How does an antibody grip a surface where aromatic rings and greasy side chains lie right beside acids and amides? Covering nonpolar groups pays, but any polar group stripped of water needs a new partner. That was the problem posed by this patch of strands and loops on a gammaproteobacterial peptidase S1. Nothing was measured at the bench: the structures and outcomes all came from computer prediction.

The target, possibly one domain of the protein: MSLETRTFTLAALVSSGLLLGTGGAALAAKGGDASQQPNWMGTPLYETVELTSGFDDDPYTVDLDAGGDGSVDESLAPGCAGNINLEKPDVDLNYESGDYPLFITVNSSADTTLVVYGPEGRWYCNDDFGSSDPMVVFHNPQSGNYNIWVGVYEGSSNPDATLTFTEINPM

The starting antibody Fv: VH: QVQLVQSGAEVKKPGSSVKVSCKASGGTFSKLIISWVRQAPGQGLEWMGRIFPKSGSTNYAQKFQGRVTITADESTSTAYMELSSLRSEDTAVYYCASQEDEEIVFGEKKIIWGQGTMVTVSS VL: DIQMTQSPSSLSASVGDRVTITCRASQGISFLLAWYQQKPGKAPKLLIYDASKLQTGVPSRFSGSGSGTDFTFTISSLQPEDIATYYCQQDFIAERTFGGGTKVEIK

Predicted complex (target, then binder):
């Protein structure tokens, strides 16, 4: 998928109202110019996960290969680094929030990075939590669509990684 | 810079209600979380509840559930805490505190406190 | 709810002493714990968040550690201006709770 996808025909070409109804609400909460950022509107490479706070399958895991041909840096947001697929997320999460925090973590033997685009249209990045694997924590998570990339800090490899969603214990 | 100014001290009779205000300035009210914390004389801090002014969502401590109501008025940038069925043990300083509704683990956390409101419940 | 057990309830120490305060949660709270300082007649002040991260402007003699259920707050070299009551607070679940507090005095 090209970074110059036709993902923002906001006003003019939206004459095709029937296709617009399928994703309009989630996309309307998010802003920005997708051609200059990782393409959060791309179909996720691995999975679209559906979770409601208090979910029984906690932790919820997705096995994937980290990395991609594009790169990000702190011009996107504090803590952003590494190589990701700029054309599509690795995983989307549709989340219904409750009283618990939401932890998003990655485990890998490689030096990975984590990039998250939240439902409110903000980027969250982390390449090192403490001494090793990246984590993003939402203390007061909003309900909505989250777009997640698991990158590699440096190099062109695509190492195995496990992406985890948990409300209980990320450690 | 967010600043919080609370309403003045109150003296109440047992069985009545009190409503304390907390006016925010210097920030975007809809992006705040407003919490209420009280402290009886010589005692520790008690978390009472919070509100997200943008949505009107609230959470209350179990101890105060059914007696506390927290509200917000975006047009005046003011949060309110109402405590009903007052008892002498509700005599305390009541604080409001704000933080931005930030979800970033690694960003600086800022908590701004109001000056406190003394509520005395005299029998 | 999550109960926070803080100890000791009070302590006296000399200037320059190392002071340690502990906080135990009734269930796991990961690293989502804050430490507050409250001086007499004043509102509380945030010193440490996320168990170990120092708030901007807080002297480096203050530190925190721990995860899960057991947390420690340390003043490496007690100063006269550190006379205060210290509180832990979990902010893991929506219903926040404070520890009982630790009153720190200078001998």

Numbering runs sequentially along each chain, without an antibody scheme. Each design was built on, and compared with, the best one so far, which I'll call the reference.

The first design, heavy-chain Glu103Asp + Phe106Leu, left predicted binding about the same, and the start remained the reference. Glu103 had only skimmed the target, whereas the shorter aspartate rested against the target's His139. Elsewhere in CDR-H3, Phe106 had lain on the target's Asn126 and Phe129, while leucine just brushed Asn126. Perhaps a gain offset a loss, or neither mattered much.

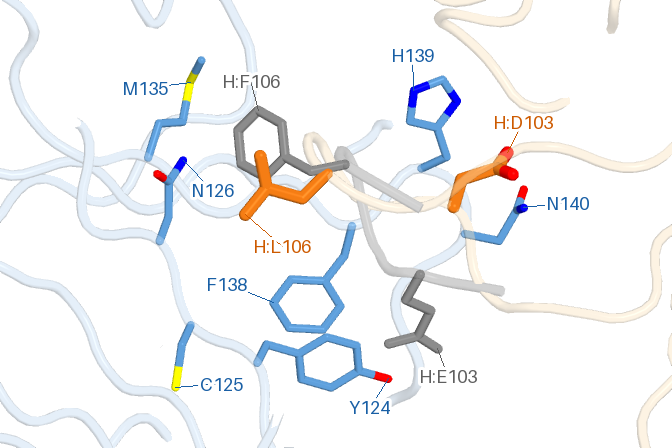
Heavy-chain Glu103Asp + Phe106Leu near the target's Asn126 and His139, with old side chains gray, new ones orange and target residues blue. Only one of the repeated predictions is pictured each time, with dashes for its possible hydrogen bonds; only those that persist from model to model count as bonds in the text.

With light-chain Phe31Glu, predicted binding was far weaker, and the substitution was dropped. This CDR-L1 ring had sat against the target's Phe103, Phe129 and Met135. The variant found no reliable pose, plausibly because a carboxylate is costly to bury among such nonpolar neighbours.

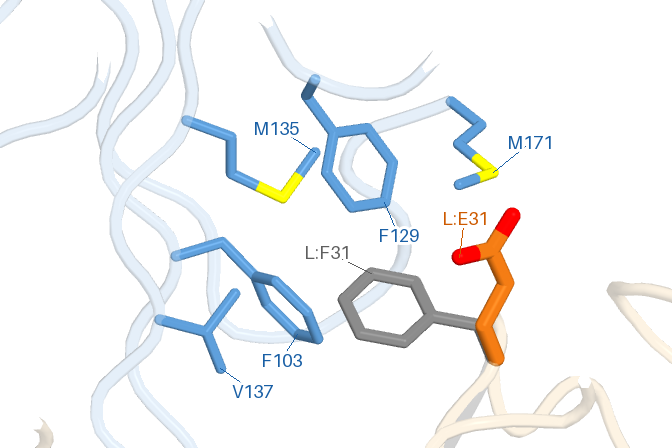
Light-chain Phe31Glu, overlaid on the reference pose, with the target's Phe103, Phe129 and Met135.

Light-chain Asp91Asn underperformed badly in silico and was set aside. The aspartate, in CDR-L3, had scarcely reached the target's His139, yet with the neutral amide the model could not place the antibody with confidence. The contacts did not explain this.

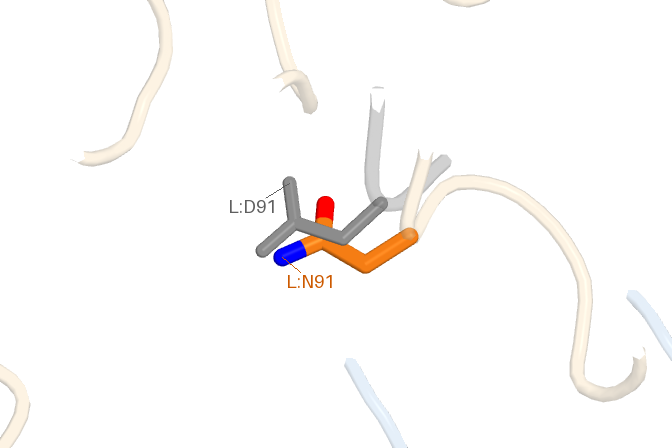
Light-chain Asp91Asn, with no target residue near enough to be drawn.

Next came light-chain Ser30Leu, for which predicted binding was much weaker, so serine stayed. It had nestled against the target's Phe103 from CDR-L1, and leucine yielded no dependable complex. Although leucine would suit an aromatic neighbour chemically, it may have been too large for the space.

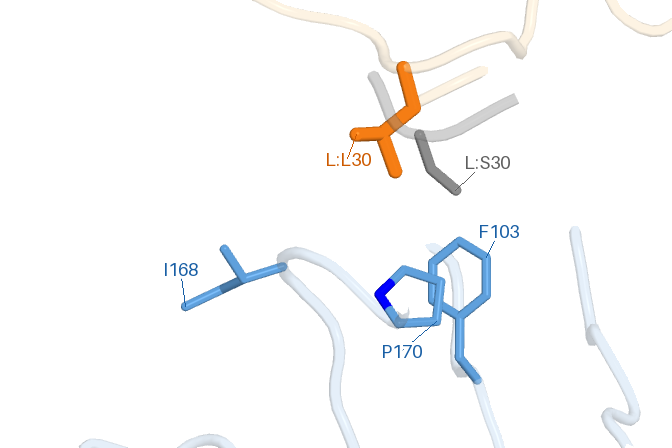
Light-chain Ser30Leu beside the target's Phe103, Ile168 and Pro170.

Light-chain Phe92Trp fell far short of the reference in silico and was discarded. The phenylalanine, in CDR-L3, had fitted among the target's Tyr100, Pro101, Phe103 and Ile168. With tryptophan the pose became uncertain, suggesting that the wider double ring did not fit there.

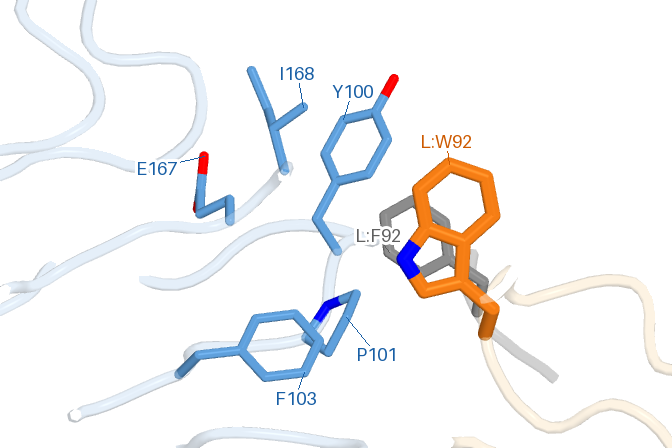
Light-chain Phe92Trp among the target's Tyr100, Pro101, Phe103 and Ile168.

For light-chain Phe31Tyr, predicted binding was far weaker, and the reference stood. A single added hydroxyl was enough to leave no trustworthy pose. Since glutamate had fared similarly, the likely reading was that the target's Phe103, Phe129 and Met135 offered a polar oxygen neither room nor a partner.

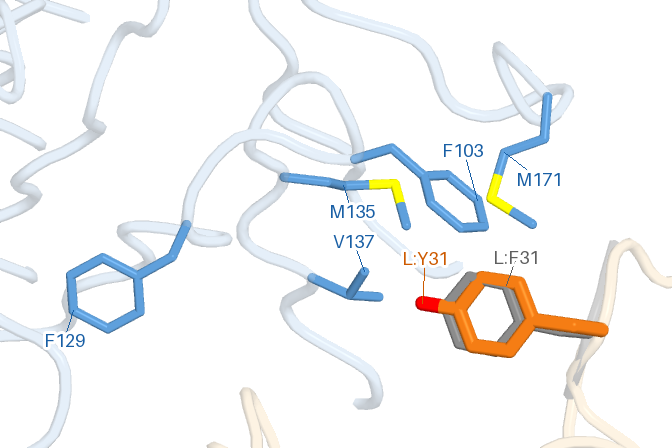
Light-chain Phe31Tyr with the target's Phe103, Phe129 and Met135.

Heavy-chain Val105Arg + light-chain Phe92Tyr outperformed the start in silico and became the reference. In CDR-H3, valine's contact with the target's Val137 gave way to an arginine grazing His139. The tyrosine stayed on the target's Tyr100 and Pro101 and, though no longer packed against Phe103 and Ile168, hydrogen-bonded to the backbone of Glu167. Meanwhile heavy-chain Ile104 picked up the target's Phe138, and light-chain Leu32 let go of His139. This hydroxyl had found a partner, which may have helped, but the credit could not be divided between the two substitutions.

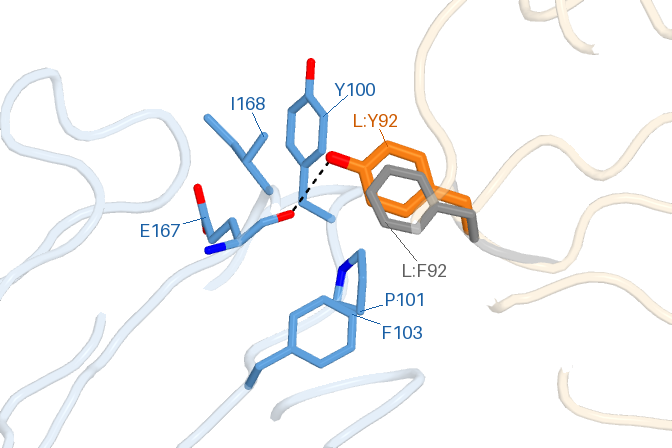
Light-chain Phe92Tyr with the target's Tyr100, Pro101 and Glu167.

Light-chain Ser30Thr gave stronger predicted binding and was carried forward. By now the serine made only glancing contact with the target's Phe103, Ile168 and Pro170. Threonine settled against Phe103 and Pro170, although heavy-chain Ile104 lost its contact with the target's Phe138. One extra methyl group apparently filled a gap too small for leucine.

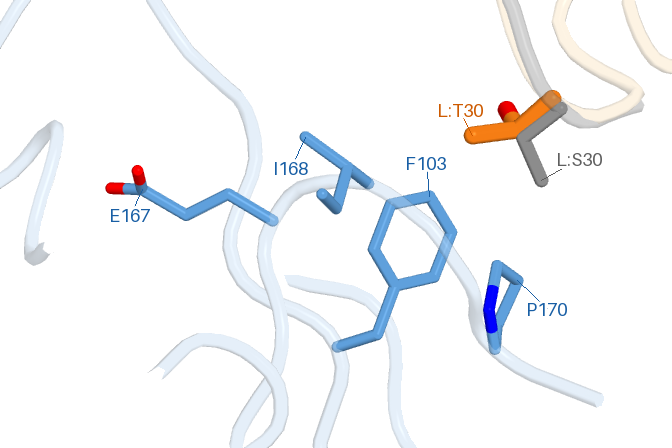
Light-chain Ser30Thr next to the target's Phe103, Ile168 and Pro170.

With heavy-chain Ile104Val, predicted binding was stronger, and this design took over as the reference. Isoleucine, in CDR-H3, had lain against the target's Tyr124, Val136 and Val137. Valine kept the first two and exchanged Val137 for Phe138, while heavy-chain Glu103 gave up a hydrogen bond to the target's Gln142. Being one carbon shorter, yet still branched and nonpolar, valine may have seated the loop more comfortably on the strands.

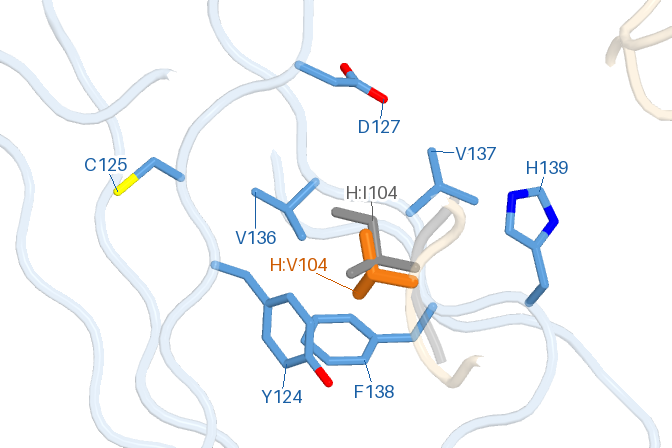
Heavy-chain Ile104Val with the target's Tyr124, Val136, Val137 and Phe138.

Light-chain Tyr92Val underperformed by a wide margin in silico, so tyrosine was retained. Valine still touched the target's Pro101 but lost both Tyr100 and the hydrogen bond to the Glu167 backbone. Taken with the tryptophan result, this suggested a space sized for one six-membered ring.

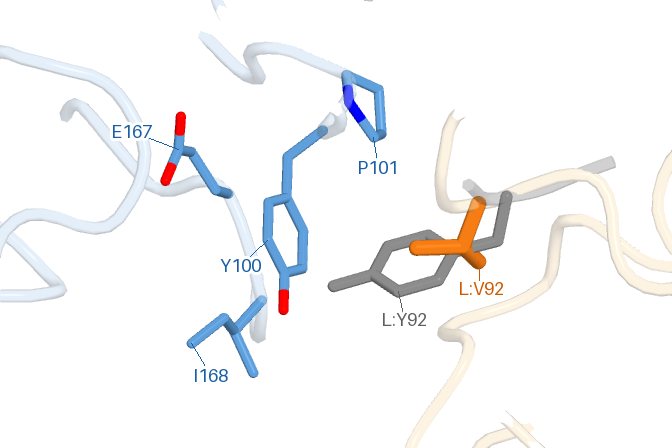
Light-chain Tyr92Val with the target's Tyr100, Pro101 and Glu167.

Heavy-chain Glu103Arg made predicted binding much weaker and was rejected. In the reference, the glutamate had become well connected: it hydrogen-bonded to the target's Tyr124 and the Gln142 backbone, packed against Phe138 and Gln142, and paired backbone to backbone with His139. It also lay near the target's Glu120, so a positive charge might have looked attractive. But the pose shifted, and arginine was left with only the backbone pairing and some packing on Tyr124. The hydrogen bonds probably outweighed the repulsion, and aspartate, tolerated earlier in a paired substitution, had at least kept the carboxylate.

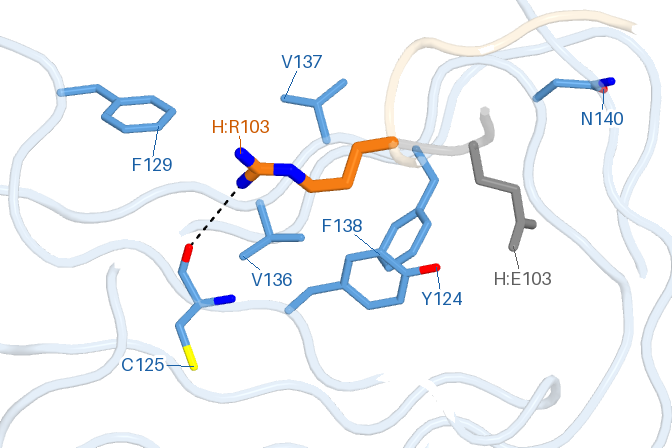
Heavy-chain Glu103Arg with the target's Tyr124, Phe138 and Asn140.

Heavy-chain Lys54Ser made no appreciable difference to predicted binding, and lysine stayed. Neither side chain held a lasting contact with the target, so this CDR-H2 position presumably lay outside the working interface.

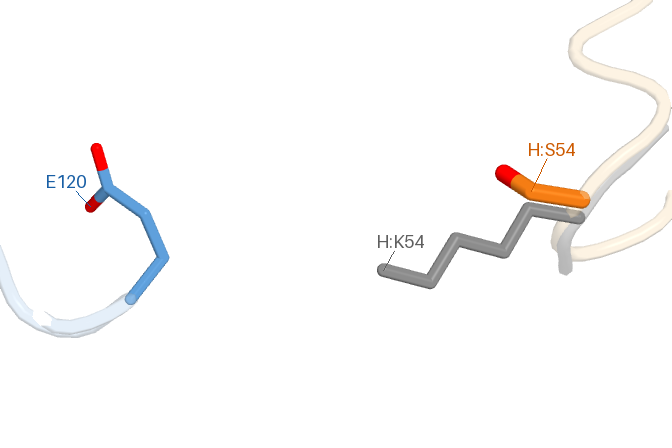
Heavy-chain Lys54Ser and the target's Glu120.

Predicted binding was far weaker with light-chain Leu32Ser, which was not kept. Leucine, in CDR-L1, had covered the target's Pro101. The variant adopted a different pose altogether, with serine just brushing the target's Lys88. That one nonpolar contact may have helped hold the light chain in register.

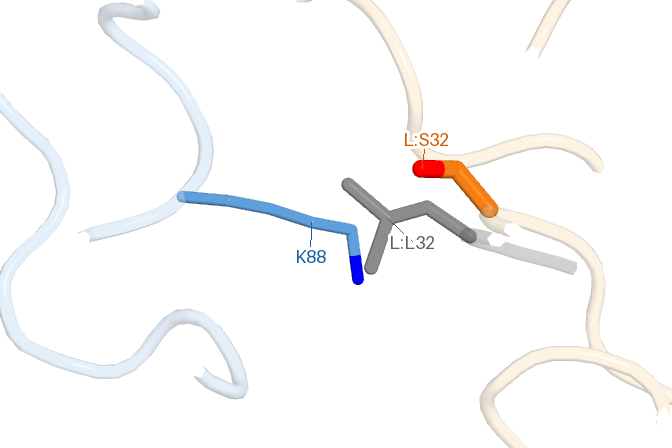
Light-chain Leu32Ser and the target's Lys88, with the two models superimposed.

Heavy-chain Arg105Phe + light-chain Thr30Ala greatly underperformed the reference in silico, and neither was adopted. Arginine had by then come to lie against the target's His139 and hydrogen-bond to it, whereas phenylalanine rested on Val137. Alanine kept threonine's contacts with the target's Phe103 and Pro170. Heavy-chain Glu103 moved away from the target's Glu120 and Phe138, while light-chain Phe31 gained the target's Met171 and light-chain Leu32 regained His139. Losing the arginine's hydrogen bond was a plausible cause, but neither substitution was tried alone.

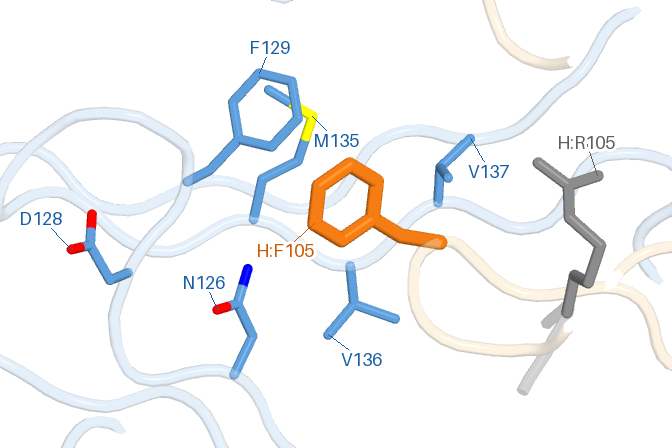
Heavy-chain Arg105Phe with the target's Phe129, Met135 and Val137, with the two models superimposed.

The best design overall therefore combined heavy-chain Ile104Val + Val105Arg with light-chain Ser30Thr + Phe92Tyr. Its predicted binding was far stronger than that of the start, and its interface was modelled with confidence.

Its sequence: VH: QVQLVQSGAEVKKPGSSVKVSCKASGGTFSKLIISWVRQAPGQGLEWMGRIFPKSGSTNYAQKFQGRVTITADESTSTAYMELSSLRSEDTAVYYCASQEDEEVRFGEKKIIWGQGTMVTVSS VL: DIQMTQSPSSLSASVGDRVTITCRASQGITFLLAWYQQKPGKAPKLLIYDASKLQTGVPSRFSGSGSGTDFTFTISSLQPEDIATYYCQQDYIAERTFGGGTKVEIK

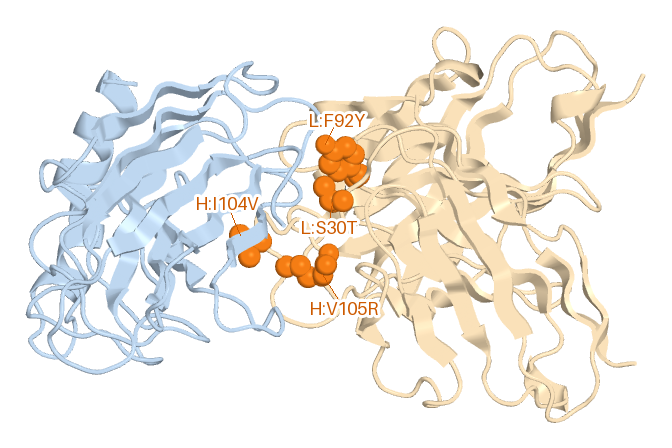
The whole final complex, with the target pale blue, the antibody pale orange and the side chains that differ from the start as orange spheres.

So what did this target want? In the light chain, the predictions favored closely fitted, largely nonpolar side chains: a small threonine at 30 against the target's Phe103 and Pro170, phenylalanine at 31 on Phe103 and Met135, and leucine at 32 over Pro101. At light-chain 92 they favored a single ring on the target's Tyr100 and Pro101, with tyrosine also reaching the Glu167 backbone.

In the heavy chain, they favored an acid at 103 hydrogen-bonded to the target's Tyr124, and a compact valine at 104 against Tyr124, Val136 and Phe138. Arginine at heavy-chain 105, on the target's His139, belonged to the best design but was never tested alone. Also present, though never varied, were heavy-chain Arg50 and Phe52 on the target's Asn140, light-chain Ile93 on Tyr100, and light-chain Ala94 on Asp99.

The predictions went against polar groups at light-chain 31 or 32, bulk at light-chain 30, a side chain much larger or smaller than one ring at light-chain 92, neutralizing light-chain Asp91, and reversing the charge at heavy-chain 103. What they rewarded was a small adjustment of fit, with polar groups placed where the target offered a partner.